The target is a bacterial DUF971 domain-containing protein: MIGCKSLQLKRLQRSSPNQISLQWDDGHLGITSLRTLRDACPCAGCKGETVLFQTYVPPPADTEIPGRYVLKGAETIGNYAMRLIWEDGHQEGIYTWEHLRSLCECEECIGRRRWQK

The starting binder is a nanobody, numbered sequentially along its chain: QVQLVESGGGLVQVGGSLRLSCVVSGSISEDDNLGWYRQAPGKRREMVADILGGDLPIYAGSVKGRFTISRDNAKKTSYLQMNNVKPEDTGVYYCRLDSRDEYWGQGTQVTVSS

The predicted pose of the binder on its target:
Amino acid sequence: MIGCKSLQLKRLQRSSPNQISLQWDDGHLGITSLRTLRDACPCAGCKGETVLFQTYVPPPADTEIPGRYVLKGAETIGNYAMRLIWEDGHQEGIYTWEHLRSLCECEECIGRRRWQK
Amino acid sequence: QVQLVESGGGLVQVGGSLRLSCVVSGSISEDDNLGWYRQAPGKRREMVADILGGDLPIYAGSVKGRFTISRDNAKKTSYLQMNNVKPEDTGVYYCRLDSRDEYWGQGTQVTVSS
């Protein structure tokens, strides 16, 4: 409890039409594409979780759905997460700061993942 | 070189409405983030609403559905329409421009009374 510092998002910017940049309170400056964000949506529908004895199989990532990769807006959830609202109407995903950080596509983070094991 | 001036604060009754304005003097890109933060006494400054890259609105969950942020690029002005205000909305409201550098206004007091 005392001495543990939870990850906090310090700054959020749109760095290009298809990319956001994130400045974290540990000093890391990250980037994530909108495609990666949408494809990593953590909601039950996107993950194919079982609900009331039925299993949802998420549709494949598909460019046929207009607005699937276009952000319409966002809202914060407390001080720990953000809900993303997409132009295709999807808004069920709540992205914790830790989840957003895990999706970082900067050269440092991509390189770190390549060297696992 | 860049200055932000907030206006429109004041006393408002619970359930009422208030509109804040922030005028930017100096150079501004349409893609700069221009938004609103607030600080209640004894609390940290928190984001209320922002528009990223000129076209992506973001709201604190506590104000969603009640507050609306908008931007008039010709007037270099951001607006925060505050509807159905609650006592917890009381605080100093700051305009923020996030470009190459971060710029803040001096703040405008909003007080919500019973």

All structures and outcomes here are computed predictions, and none has been checked by experiment.

Problem: The binder's Asp55 forms a salt bridge with target Arg14, and its Tyr59 makes backbone hydrogen bonds with target Ala74 and Thr76. What does D55L+Y59P do to this CDR2 segment?

Solution: It is predicted to diminish binding sharply, leaving no reliable pose. Proline has no backbone NH and probably disrupts pairing with the target strand, though neither mutation is isolated.

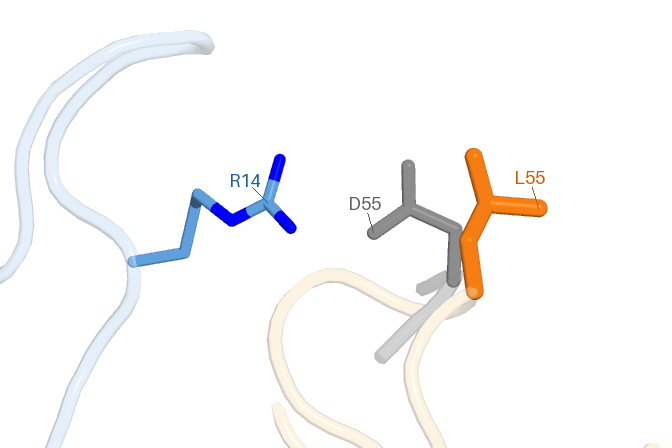
D55L is overlaid on the earlier pose near target Arg14, with the old side chain gray, the new one orange and the target blue. Throughout, dashed lines are the polar contacts of just the one model drawn; the text goes by what most predictions agree on, which may be fewer bonds.

Problem: Binder Leu56 rests against target Leu71, Lys72 and Gly73, while binder Pro57 touches Gly73 and pairs with the Ala74 backbone. How does L56N+P57Y fare?

Solution: The calculation strongly disfavors it and cannot place the binder with confidence. Losing leucine's nonpolar surface may contribute.

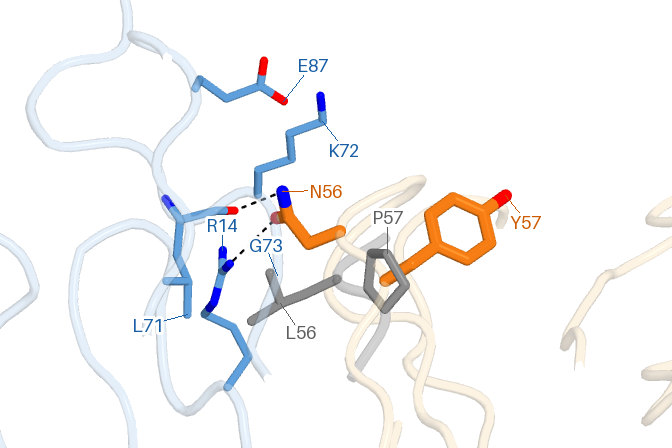
L56N+P57Y is shown beside target Leu71, Lys72 and Gly73.

Problem: Binder Pro57 and Tyr59 both pair with the target backbone, and the proline also touches target Gly73. What follows from P57W+Y59H?

Solution: This candidate is predicted to boost binding and becomes the baseline. Both positions keep their backbone bonds. Trp57 also covers target Lys72, Gly73, Ala74 and Ile85 and hydrogen-bonds to the Lys72 backbone. Its broad ring may help offset the loss of binder Asp55's salt bridge, but histidine could contribute too.

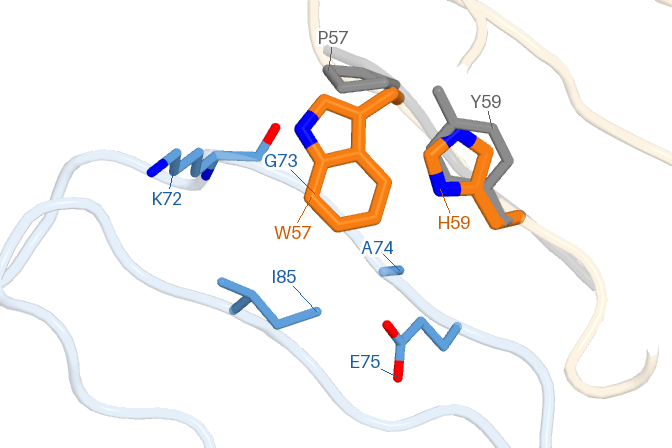
P57W+Y59H appears with target Lys72 through Glu75 and Ile85.

Problem: In the binder's CDR3, Asp98 forms a salt bridge with target Arg11, which binder Ser99 only grazes. What is the effect of D98N+S99R?

Solution: The pair is computed to be highly unfavorable. Asn98 merely brushes target Arg11 and Gln13, Arg99 finds no lasting partner, and binder Asn33 loses its hydrogen bond. Binder Glu102 now bridges to Arg11, but apparently cannot make up for a more positive loop beside that arginine.

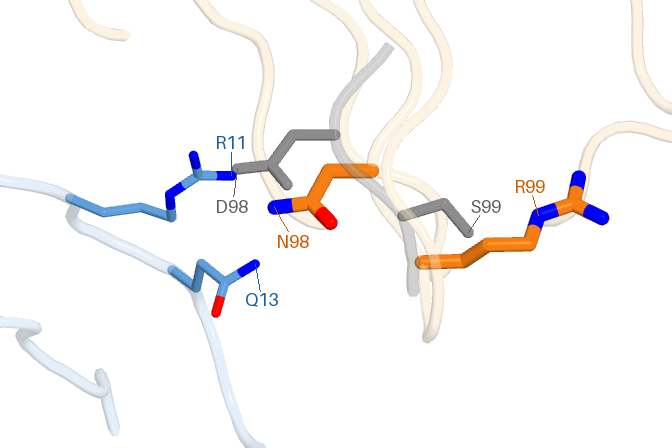
D98N+S99R is drawn with target Arg11 and Gln13.

Problem: Binder Gly54 skims target Arg14, and binder Ile58 nestles against target Leu12 and Ala74. What happens with G54K+I58S?

Solution: Predicted binding is greatly diminished, and no dependable pose emerges. Serine gives up nonpolar bulk and lysine brings positive charge toward an arginine, so either could be responsible.

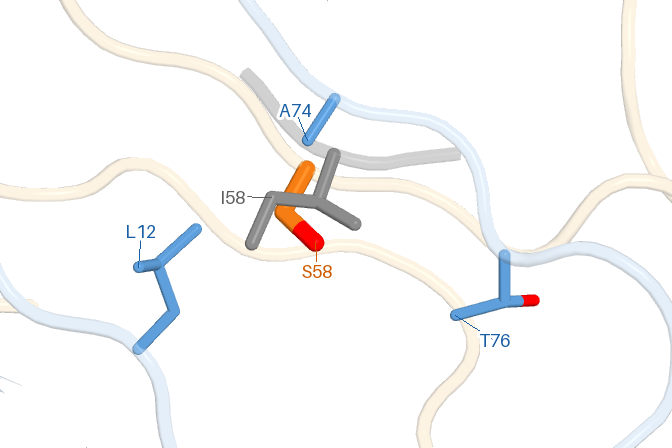
I58S is shown with target Leu12, Ala74 and Thr76.

Problem: How does L56Y+D98I compare with the baseline, where binder Leu56 touches target Leu71 and Gly73 and binder Asp98 pairs with target Arg11?

Solution: It is heavily disfavored by the calculation, and its placement is uncertain. Isoleucine cannot form the salt bridge, and tyrosine may be too bulky for leucine's site.

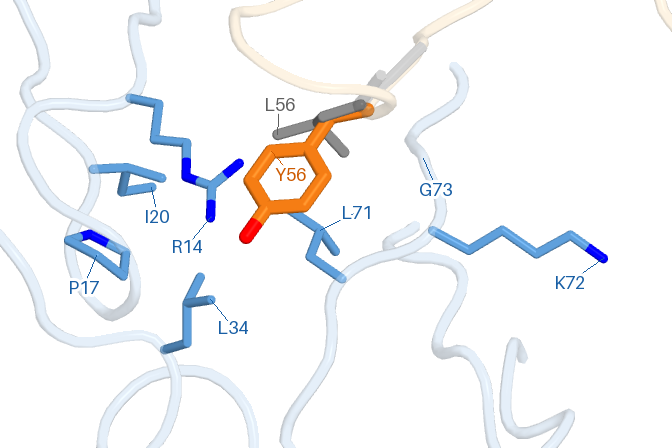
L56Y appears among target residues including Arg14, Ile20, Leu71 and Gly73.

Problem: Binder Ile58 meets target Leu12 and Ala74. What does I58F do on its own?

Solution: It is computed to be unfavorable. Phe58 keeps both partners and also reaches target Glu75, Thr76 and Met82. These contacts do not explain the decline, though a flat ring may fit less well than a branched chain.

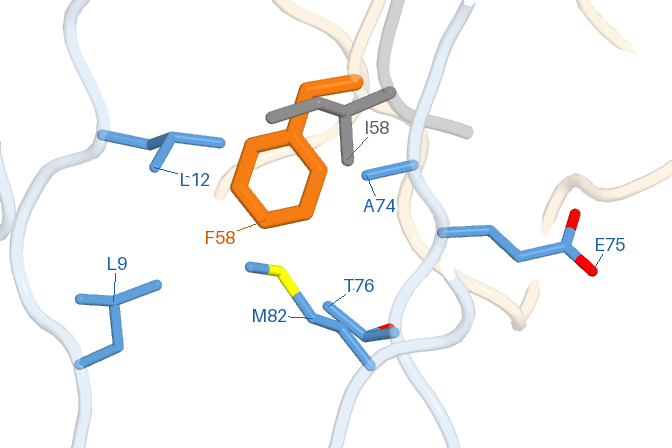
I58F is drawn with target Leu12, Ala74, Glu75, Thr76 and Met82.

Problem: Asn33 in the binder's CDR1 hydrogen-bonds to the backbone of target Leu12, and binder Gly54 lightly touches target Arg14. What comes of N33R+G54N?

Solution: The candidate is predicted to diminish binding greatly, although binder Asp55 regains its salt bridge. Asn54 makes no stable contact, and Arg33 lies against target Arg11, suggesting repulsion between like charges.

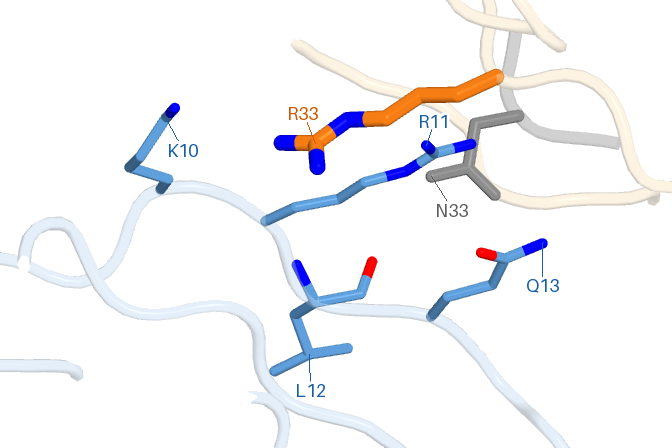
N33R is shown beside target Lys10 through Gln13.

Problem: Binder Gly53 just reaches target Arg14, while binder Trp57 covers target Lys72 through Ala74 and Ile85. How does G53W+W57V turn out?

Solution: The calculation strongly disfavors it. Trp53 contacts target Arg14, Ser16 and Pro17, but Val57 retains only the backbone bond to target Ala74. Gains elsewhere apparently cannot replace the ring at position 57.

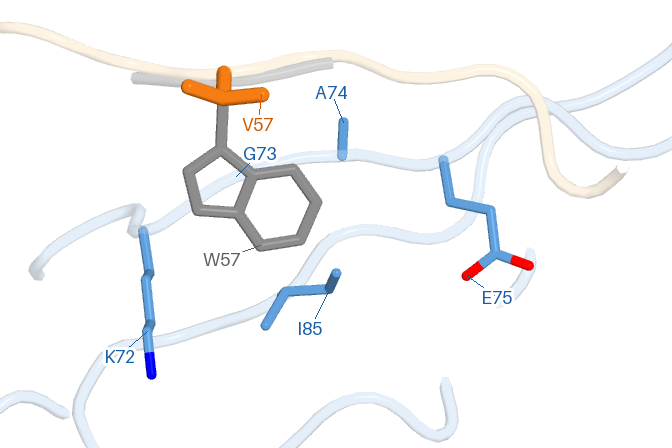
W57V appears with target Lys72 through Glu75 and Ile85.

Problem: Binder Asp98 both touches target Arg11 and pairs with its charge. What does D98N do alone?

Solution: It is computed to be highly unfavorable. Asn98 still lies against the arginine, but the salt bridge is gone. Since the two side chains are nearly the same size, charge is probably what matters.

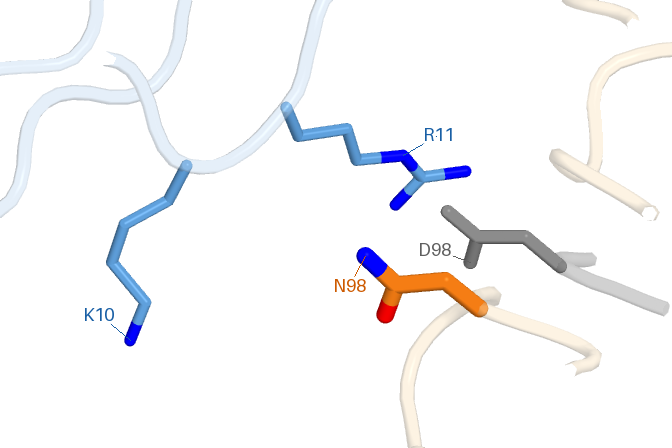
D98N is drawn beside target Lys10 and Arg11.

Problem: Binder Asn33 bonds to the backbone of target Leu12, and binder Leu52 leans on target Leu12 and Gln13. What about N33Y+L52V?

Solution: Predicted binding is sharply diminished. Tyr33 keeps the hydrogen bond and touches target Arg11 through Gln13, but Val52 hardly reaches Leu12, and binder Leu56 shifts from target Gly73 toward Arg14. The larger ring, the shorter valine or both may disturb the fit.

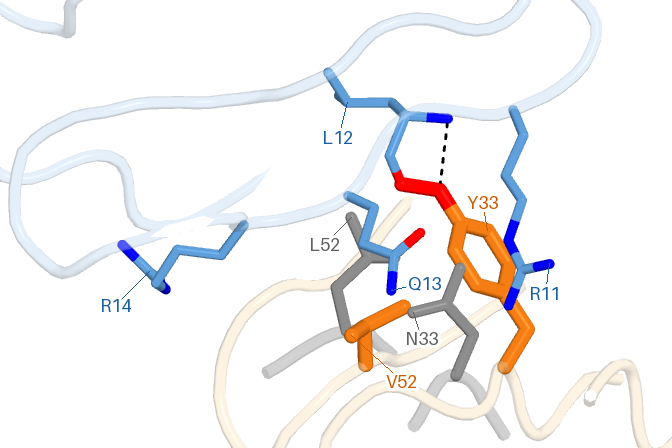
N33Y+L52V is shown along target Arg11 through Arg14.

Problem: Binder Gly53 has only glancing contact with target Arg14. What is the effect of G53D?

Solution: The calculation favors it, and it joins the baseline. Asp53 settles against Arg14. Opposite charges plausibly help, although no salt bridge is modelled.

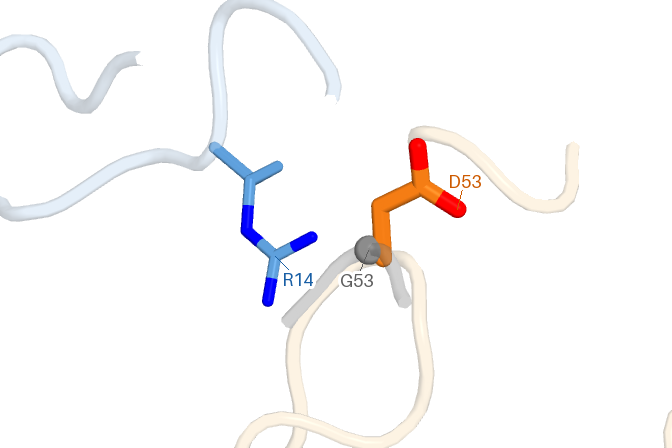
G53D appears next to target Arg14.

Problem: Binder His59 pairs with the backbone of target Ala74 and Thr76, and binder Ser99 grazes target Arg11. How does H59Y+S99E fare?

Solution: It is predicted to diminish binding. Tyr59 keeps the pairing, while Glu99 finds no consistent partner. Binder Asp53 gains a backbone bond to target Arg14, and binder Leu52 leaves target Gln13. These mixed shifts reveal no clear cause.

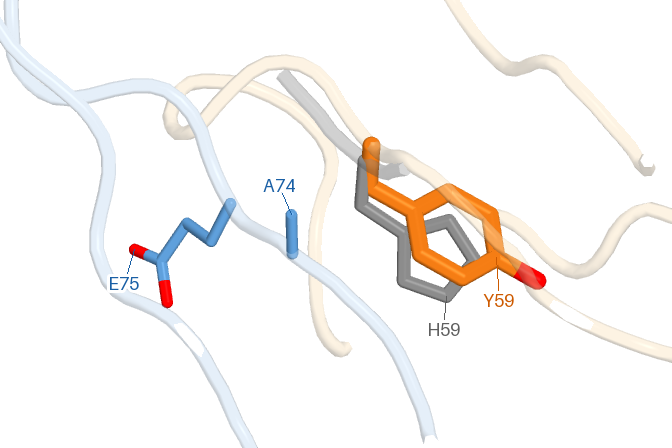
H59Y is drawn with target Ala74 and Glu75.

Problem: Binder Asp31 brushes target Gln13, and binder Trp57 now spans target Lys72 through Glu75 and Ile85. What follows from D31Y+W57T?

Solution: This pair is computed to be very unfavorable. Tyr31 makes no lasting contact. Thr57 preserves the backbone pairing but loses the ring's packing and hydrogen bond, which is the likelier cost.

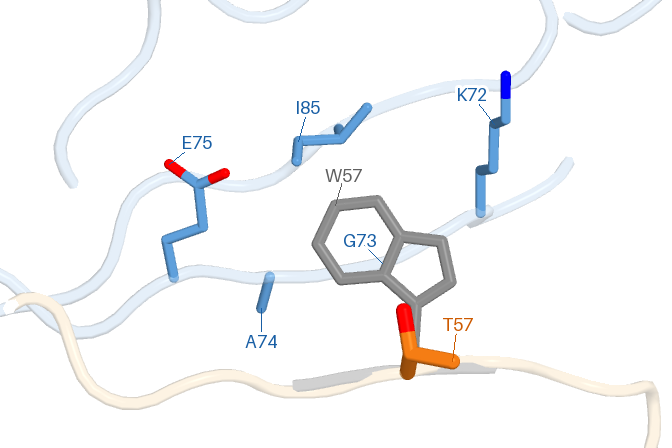
W57T is shown with target Lys72 through Glu75 and Ile85.

Problem: Binder Ile58 sits against target Leu12 and Ala74. What happens with I58T?

Solution: The mutation is strongly disfavored by the calculation. Thr58 keeps Ala74 but loses Leu12. Although branched like isoleucine, threonine seems too short and polar to span this hydrophobic patch.

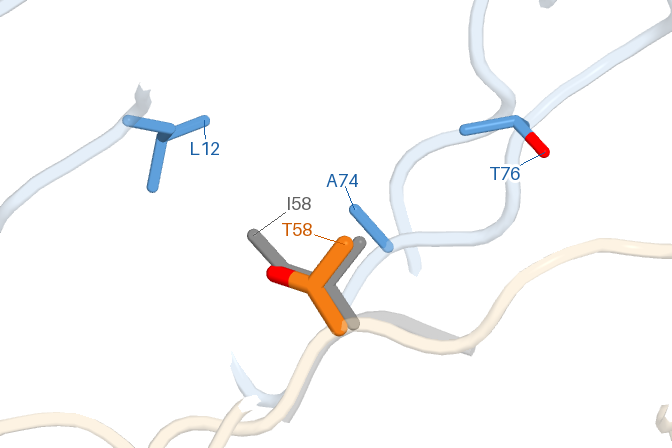
I58T appears with target Leu12, Ala74 and Thr76.

Problem: Binder His59 holds target Ala74 and Thr76 through its backbone. What does H59Y do by itself?

Solution: Restoring tyrosine is computed to be unfavorable. The backbone bonds are unchanged, so the contacts leave the preference for histidine unexplained.

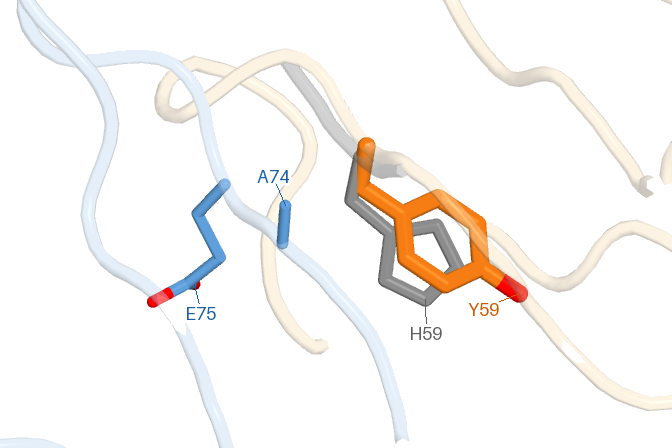
H59Y is shown beside target Ala74 and Glu75.

Problem: Binder Asn33 hydrogen-bonds to target Leu12, and binder Asp98 bridges to target Arg11. What comes of N33K+D98Y?

Solution: It is predicted to diminish binding severely, with no trustworthy pose. Removing an acid and adding a base near Arg11 probably replaces attraction with repulsion.

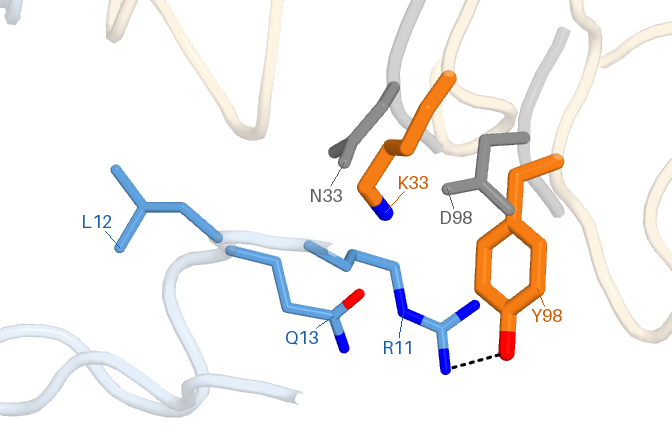
N33K+D98Y is drawn with target Arg11, Leu12 and Gln13.

Problem: Binder Trp57 covers target Lys72 through Glu75 and Ile85, bonding to Lys72 and Ala74. How does W57P compare?

Solution: The calculation heavily disfavors the return to proline. Pro57 keeps only the Ala74 backbone bond, and binder Asn33 and Leu52 lose contacts too, though binder Asp55 regains its salt bridge. This single mutation suggests that tryptophan steadies the wider interface.

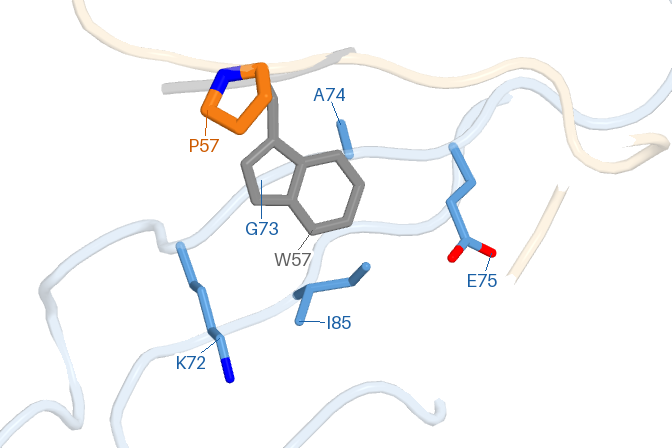
W57P appears beside target Lys72 through Glu75 and Ile85.

Problem: Binder Leu52 touches target Leu12 and Gln13, while binder Leu56 lies along target Leu71 through Gly73. What does L52D+L56I do?

Solution: It is predicted to boost binding and becomes the baseline. Asp52 keeps Gln13 and hydrogen-bonds to the backbone of target Arg14, while Ile56 contacts target Leu12, Arg14 and Leu71. Binder Asn33 and Asp98 gain hydrogen bonds to target Gln13 and Arg11, respectively, although binder Asp53 no longer rests on Arg14. Together the mutations seem to seat the binder better on this strand.

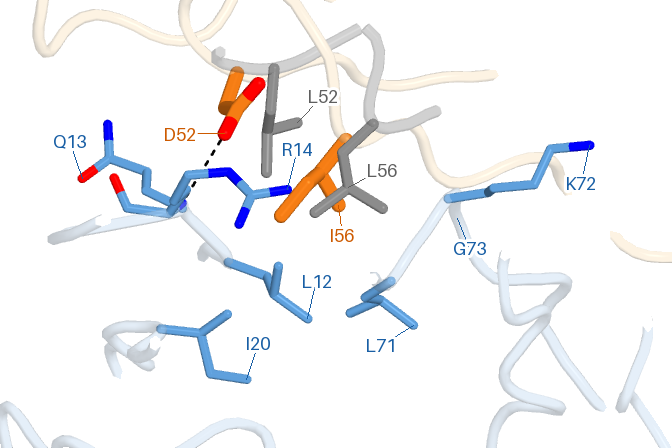
L52D+L56I is shown with target Leu12, Gln13, Arg14 and Leu71.

The best design overall, strongly favored over the start by the calculation, carries L52D+G53D+L56I+P57W+Y59H: QVQLVESGGGLVQVGGSLRLSCVVSGSISEDDNLGWYRQAPGKRREMVADIDDGDIWIHAGSVKGRFTISRDNAKKTSYLQMNNVKPEDTGVYYCRLDSRDEYWGQGTQVTVSS

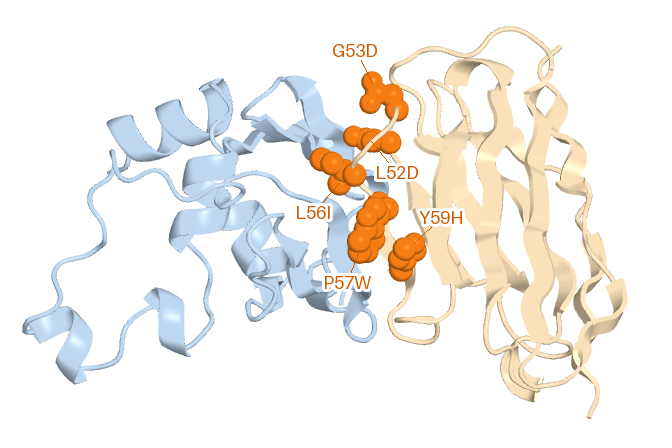
The whole final complex shows the target in pale blue and the binder in pale orange, with side chains that differ from the start as orange spheres.

The predictions favor a binder that engages two target strands. Along target Lys72 through Thr76, binder Trp57, His59 and Gly61 pair backbone to backbone, and binder Lys64 forms a salt bridge with target Glu75. Side chains matter here too: binder position 57 does best with tryptophan's broad, hydrogen-bonding ring, 58 with a medium aliphatic chain spanning target Leu12 and Ala74, and 59 with histidine rather than tyrosine.

Along the positively charged target strand from Arg11 to Arg14, the predictions favor small acidic or polar binder residues: Asp98 for its salt bridge, Asn33 for its hydrogen bonds, Asp53, and Asp52 in combination with the nonpolar Ile56. They disfavor neutralizing position 98, shrinking 57, and making 58 polar or aromatic. On the less certain evidence of paired mutations, they also argue against proline at 59 and added positive charge near the target's arginines.